The target is a thioredoxin fold domain-containing protein from Flammeovirga.

Target sequence: MFTLPTKLIQLRNNNHLREILDNNQKVILDFSTDWCPPCRVMEGTIANLTFELEGKAIVVKVDPEKFKDIADQYKIKGIPYFVGVVDNIESGRAHGIVPIQQLKNMINE

Starting minibinder sequence: SEEEEISEAFWFIANAILYAIEQGNDEMLKKILNSKEFKQLIEAFKENKELAKKLLKEGFKEFSEELKSQPDAEEKIKKLKEVMKMMEELAQ

A model of the two together, with the target as the first chain:
Amino acid sequence: MFTLPTKLIQLRNNNHLREILDNNQKVILDFSTDWCPPCRVMEGTIANLTFELEGKAIVVKVDPEKFKDIADQYKIKGIPYFVGVVDNIESGRAHGIVPIQQLKNMINE
Amino acid sequence: SEEEEISEAFWFIANAILYAIEQGNDEMLKKILNSKEFKQLIEAFKENKELAKKLLKEGFKEFSEELKSQPDAEEKIKKLKEVMKMMEELAQ
């Protein structure tokens, strides 16, 4: 299997989410899909966010169509939707097209 | 497939580059271009030169069109062109 790494982690399964939250103090969950137009508008912002947060936090893309149970658990309404988690406690959320600083503020960065 | 993985990595990096250019954030642009992810993409491009040419052409076309309507469009497009040319040269 050929794989080139990116800084944006793609959620693989429900256990993967638990592993990420348990092993990383600060996490941003990015609820988005590949074809969603406002999600595409945010691609540059999210890509830059991952570079800015290197060594400080993990950004995880969650496809709410594939992970409906997780999306329901976080009560996601509309996409893109962003949830900050610090020490396994939700610390903030943001929705739609938002500035990169608002995303950093969700996890006190 | 290998081509899909390379394409996904390219568009991730290219979108980061575009955003940094749009924001005038030269520090972030330099960080992206010195990153492990960028270096690995260049190595994949060396092994896949025809795909690299296609992606660089498509990326420049799409992003220069997006930049045309912005303030300082000419300067931003020039910087985009310089980065794309550097990627092409590095992938030789």

All structures and outcomes described here are computed predictions, not laboratory measurements.

What does p.Glu37Gln, in the binder's third helix, do to the starting design?

Prediction: The mutant is predicted to bind worse. Glu37 rests against target Thr6 and Lys7, forming a salt bridge with the lysine, whereas neutral Gln37 meets target Phe51 instead. Binder Glu8 picks up the bridge, but binder Glu5, Ala9 and Phe12 lose their respective contacts with target Phe2, Leu4 and Thr6. Glu37 may therefore help hold this target loop in place. The starting design remains the current lead.

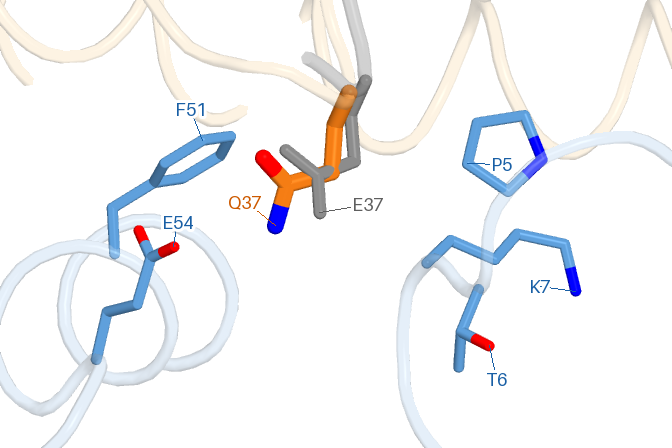
Replacement p.Glu37Gln, with the old side chain in gray, the new in orange, and target residues including Thr6, Lys7 and Phe51 in blue. Only one of the repeated predictions is pictured each time, with dashes for its possible hydrogen bonds; the text goes by what most predictions agree on, which may be fewer bonds.

How does p.Phe12His, in the binder's first helix, compare with the current lead?

Prediction: The calculation strongly disfavors it and finds no reliable bound arrangement. Phe12 lies between the target's loop (Thr6, Lys7, Leu8) and helix (Ala47, Thr50). Histidine's smaller, more polar ring probably fills this space poorly.

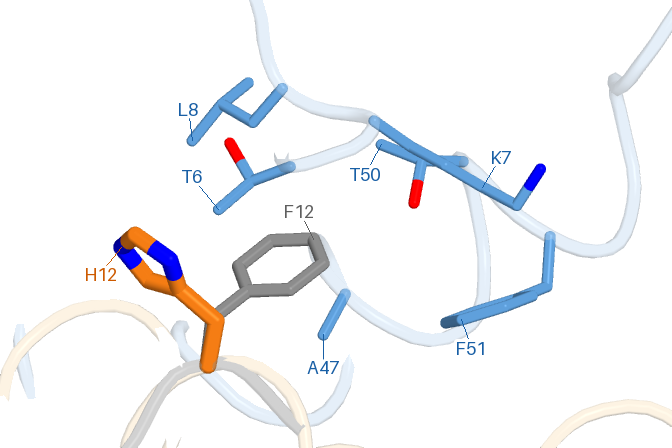
Replacement p.Phe12His, overlaid on the earlier pose beside target Leu8, Ala47 and Thr50.

What happens when p.Glu37Leu makes that third-helix position hydrophobic?

Prediction: The predicted effect is strongly negative, and the binder's placement becomes uncertain. Leucine has roughly glutamate's bulk but cannot form a salt bridge with target Lys7, which suggests that bulk alone is insufficient here.

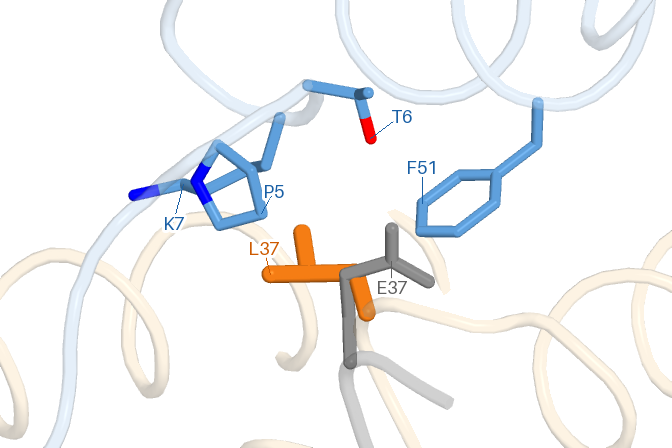
Replacement p.Glu37Leu near target Pro5, Thr6, Lys7 and Phe51.

What follows from combining p.Tyr19Glu in the first helix with p.Ile32Met in the second?

Prediction: This mutant is predicted to bind far worse, with no dependable pose. Tyr19 covers target Gly44, Thr45 and Asn48, while Ile32 leans on target Phe51. Glutamate may be a poor cover for the flat helical surface at a glycine, and methionine is more flexible than isoleucine, but their effects cannot be separated.

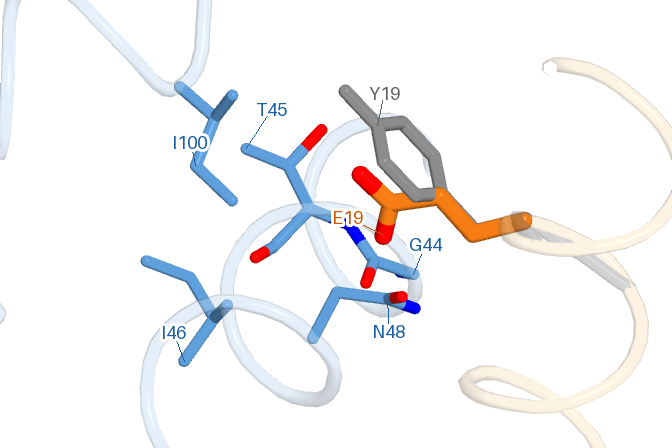
Replacement p.Tyr19Glu, overlaid on the earlier pose beside target Gly44, Thr45 and Asn48.

How does the binder fare with both p.Phe12Tyr and p.Ala16Arg in its first helix?

Prediction: The pair is heavily disfavored by the calculation, and no clear complex emerges. Ala16 sits against target Ala47 and Phe51, close enough for its backbone to hydrogen-bond with target Asn48. Arginine could crowd that spot, and tyrosine could bury an unpaired hydroxyl; either or both may be responsible.

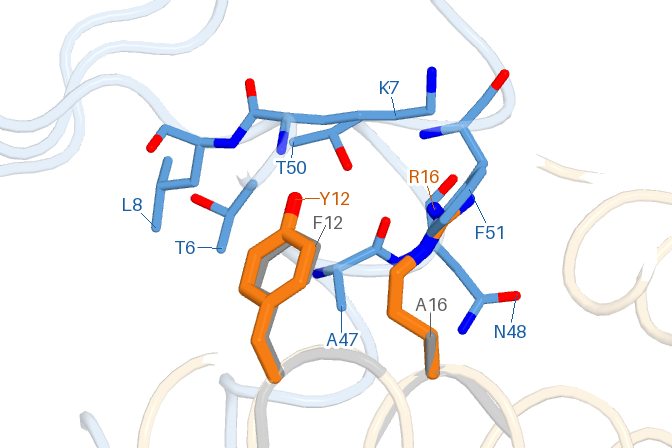
Replacements p.Phe12Tyr and p.Ala16Arg, overlaid on the earlier pose near target Leu8, Ala47, Asn48 and Phe51.

What is the effect of p.Phe12Met, which exchanges one nonpolar side chain for another?

Prediction: Far worse binding is predicted, without a trustworthy docked structure. A flexible chain apparently cannot reproduce the broad, rigid face that Phe12 presents to the target's loop and helix.

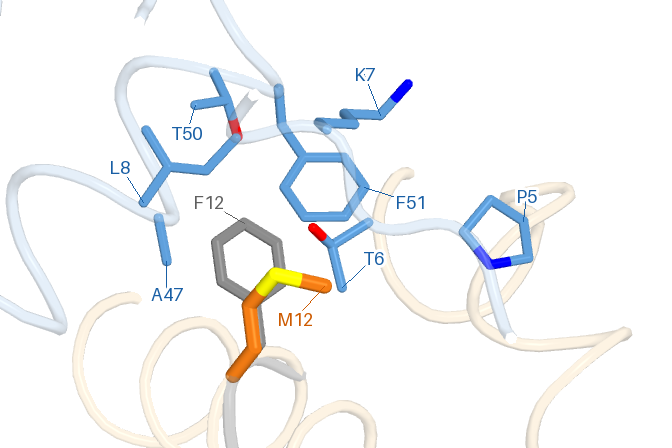
Replacement p.Phe12Met, overlaid on the earlier pose among target Thr6, Lys7, Leu8 and Ala47.

What does the single first-helix replacement p.Ala16Glu do?

Prediction: Its predicted effect is sharply negative, leaving the binding mode unresolved. Glutamate likely brings too much bulk, and a charge that is costly to bury, against nonpolar target Ala47 and Phe51.

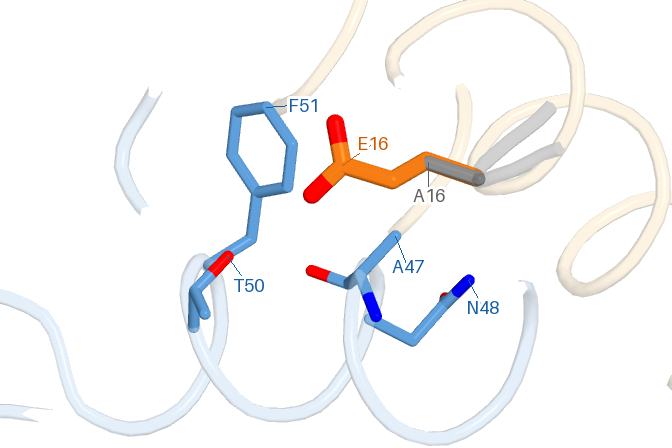
Replacement p.Ala16Glu, overlaid on the earlier pose beside target Ala47, Asn48 and Phe51.

What happens with p.Glu5Ala, near the start of the first helix?

Prediction: The mutant is predicted to bind better and becomes the current lead, so Ala5 carries forward. Both glutamate and alanine touch target Phe2, so the contacts do not explain the gain. Alanine may stabilize the helix or make a more suitable neighbor for the nonpolar ring.

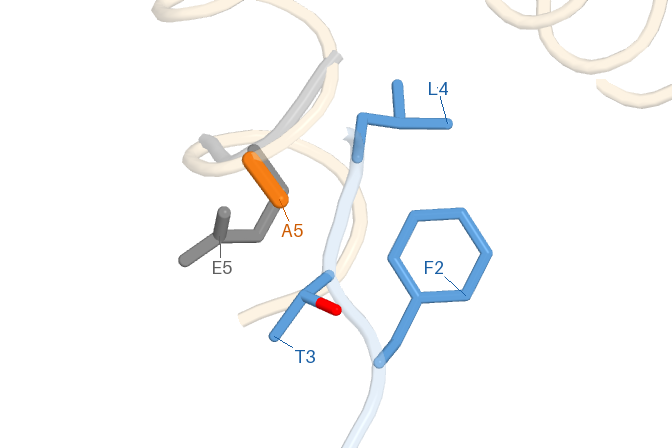
Replacement p.Glu5Ala beside target Phe2, Thr3 and Leu4.

With Ala5 in place, how does p.Ala16Ile fare?

Prediction: The calculation strongly disfavors it and cannot place the binder with confidence. Isoleucine is nonpolar like target Ala47 and Phe51, so its branched bulk is the likelier problem where the two helices approach closely.

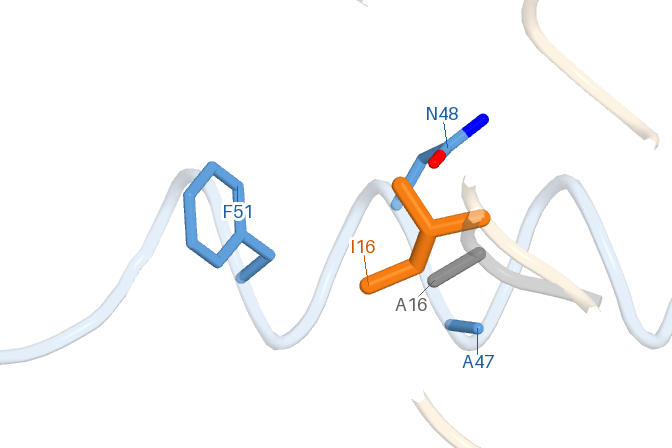
Replacement p.Ala16Ile facing target Ala47, Asn48 and Phe51.

What does p.Glu37Asn do in the third helix?

Prediction: The mutant is predicted to bind much worse, and its pose is uncertain. In the current lead, Glu37 lies along target Pro5, Thr6 and Lys7. Asparagine is shorter and uncharged, so it would forfeit the salt bridge to Lys7.

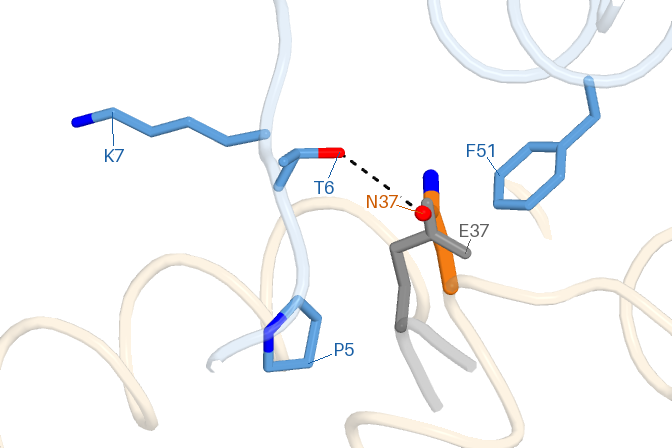
Replacement p.Glu37Asn near target Pro5, Thr6, Lys7 and Phe51.

How does p.Phe12His behave now that the binder carries Ala5?

Prediction: The predicted effect is again strongly negative, with no reliable complex. Phe12 has the same target neighbors as before, and a polar ring presumably suits them no better.

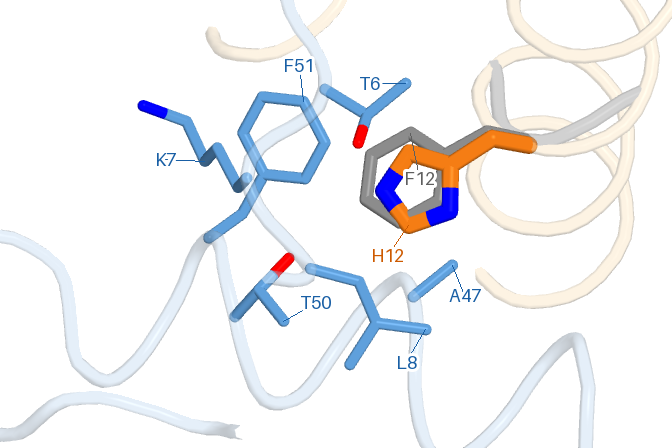
Replacement p.Phe12His, overlaid on the earlier pose among target Thr6, Lys7, Leu8 and Ala47.

What about p.Phe12Pro at the same position?

Prediction: Binding is predicted to be far worse, and no convincing pose results. Proline removes the aromatic ring spanning target Leu8 and Ala47. Lacking a backbone amide hydrogen, it may also distort the binder's first helix.

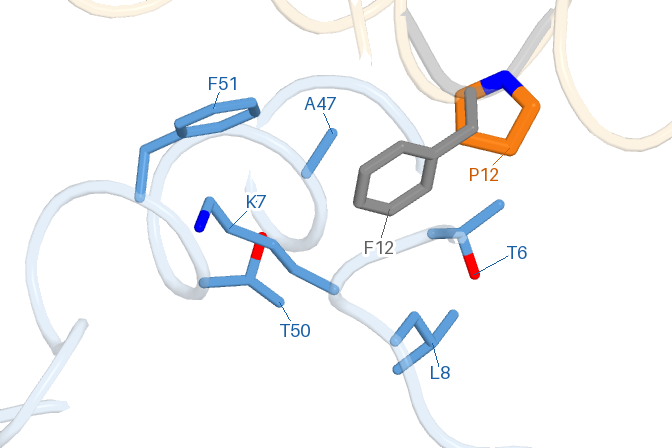
Replacement p.Phe12Pro, overlaid on the earlier pose near target Leu8, Ala47 and Thr50.

What comes of p.Ile32Trp in the second helix?

Prediction: It is heavily disfavored by the calculation, which leaves the docking in doubt. Ile32 shares target Phe51 with binder Ala16, Met28 and Ser35, and this cluster probably has no room for a large indole ring.

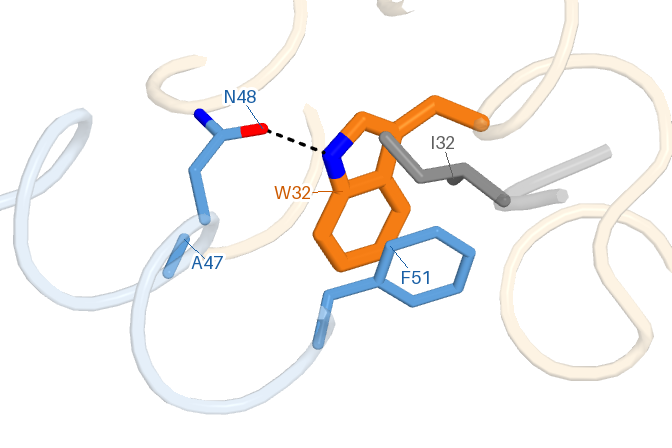
Replacement p.Ile32Trp beside target Ala47, Asn48 and Phe51.

How does the charge reversal p.Lys36Glu, in the third helix, affect the design?

Prediction: The predicted effect is positive, and Glu36 joins Ala5 in the current lead. Neither lysine nor glutamate keeps a consistent contact with the target, although binder Phe12 now also reaches target Phe51. The benefit seems indirect, perhaps because a negative charge suits the start of a helix.

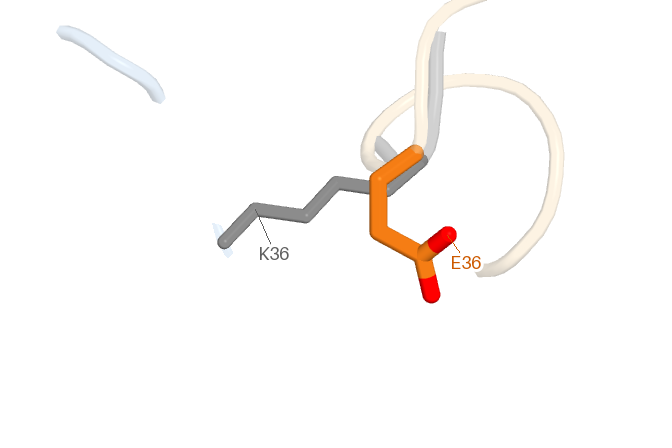
Replacement p.Lys36Glu, with no target residue near enough to be drawn.

What does p.Glu37Asn do with Glu36 next door?

Prediction: This mutant is predicted to bind far worse. Asn37 leaves target Pro5, Thr6 and Lys7 for Phe51, losing the salt bridge, while binder Ala44 gains a contact with target Phe2. The neighboring glutamate apparently cannot stand in for Glu37.

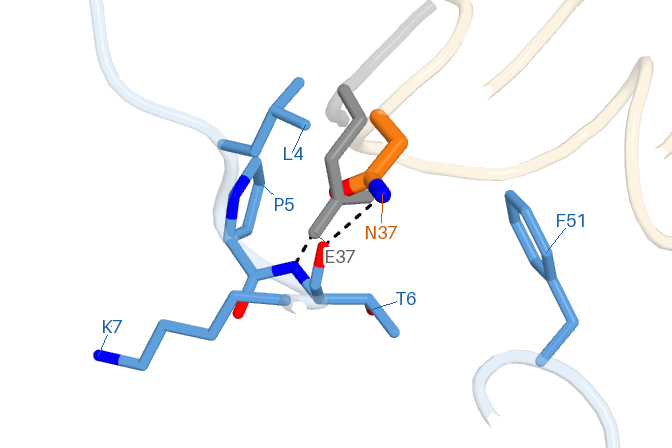
Replacement p.Glu37Asn with target Pro5, Thr6, Lys7 and Phe51.

What if p.Lys31Arg, in the second helix, accompanies p.Glu37Asn?

Prediction: The calculation strongly disfavors the pair and settles on no credible complex. Lys31 donates a hydrogen bond to the backbone of target Phe51, something arginine can also do. Asn37, already damaging alone, is the probable cause.

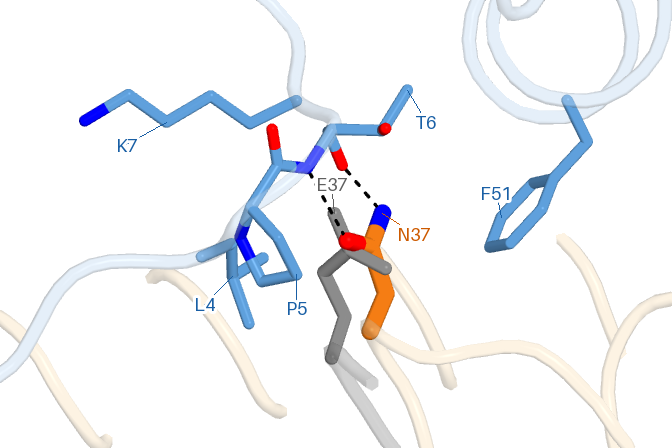
Replacement p.Glu37Asn in the double mutant, near target Leu4, Thr6, Lys7 and Phe51.

What if p.Lys31Arg is paired with p.Trp11Lys in the first helix?

Prediction: The calculation favors this mutant, and both replacements enter the current lead. Trp11 has no lasting target contact, whereas Lys11 forms a salt bridge with target Glu43. Arg31 keeps the hydrogen bond to the target's Phe51 backbone and adds a salt bridge with target Glu54. Both charge pairs plausibly help, but neither can be credited separately.

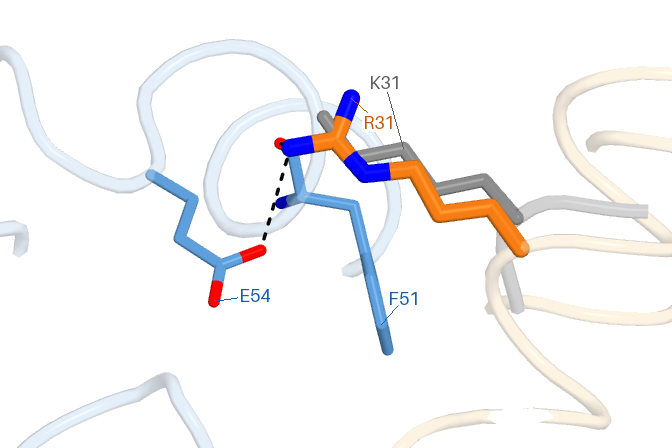
Replacement p.Lys31Arg beside target Phe51 and Glu54.

How do p.Ala16Ile and p.Glu37Asn act together on the current lead?

Prediction: The predicted effect is strongly negative, and neither is kept. Ile16 presses on target Ala47, Asn48 and Phe51 but lacks the backbone hydrogen bond to Asn48. Asn37 touches target Leu4 and Thr6, trading the Lys7 salt bridge for a hydrogen bond to the Thr6 backbone. First-helix contacts also shift around target Phe2, Leu4, Thr50 and Phe51, suggesting a displaced binder. Each replacement is also disfavored alone.

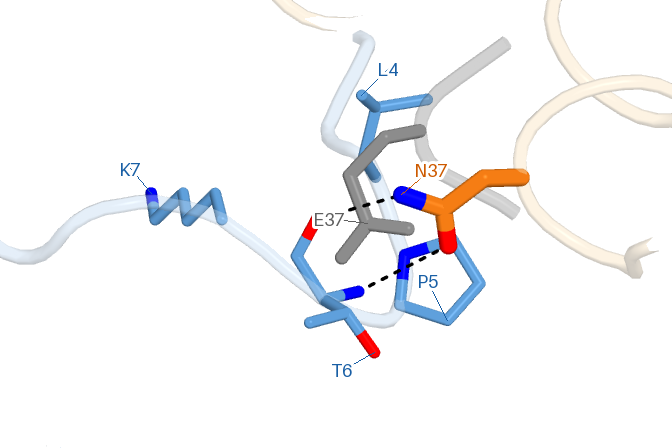
Replacement p.Glu37Asn in the double mutant, beside target Leu4, Pro5, Thr6 and Lys7.

The best design overall carries p.Glu5Ala, p.Trp11Lys, p.Lys31Arg and p.Lys36Glu. It is predicted to bind far better than the starting design, with a confidently modelled interface.

Final sequence: SEEEAISEAFKFIANAILYAIEQGNDEMLKRILNSEEFKQLIEAFKENKELAKKLLKEGFKEFSEELKSQPDAEEKIKKLKEVMKMMEELAQ

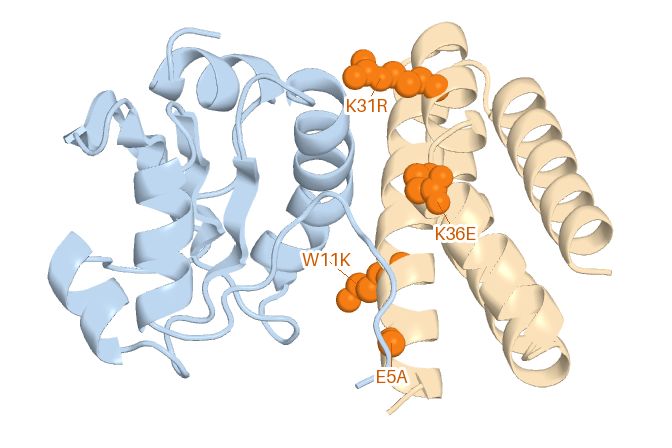
The whole final complex, with the target pale blue, the binder pale orange, and side chains that differ from the start as orange spheres.

Against this target, the predictions favor a binder that holds both the loop from Phe2 to Leu8 and the helical surface from Glu43 to Glu52. On the binder, that means phenylalanine at 12 to span the two, a small alanine at 16 where the helices meet, and glutamate at 37 to pair with target Lys7. Ile32 supplies a moderately sized nonpolar partner for target Phe51, and Tyr19 covers target Gly44, though the tyrosine's importance is never isolated.

Around this core, the predictions favor alanine at 5, glutamate at 36, and Lys11 together with Arg31, facing target Glu43 and Glu54. They argue against histidine, methionine or proline at 12, larger side chains at 16, tryptophan at 32, and loss of the negative charge at 37.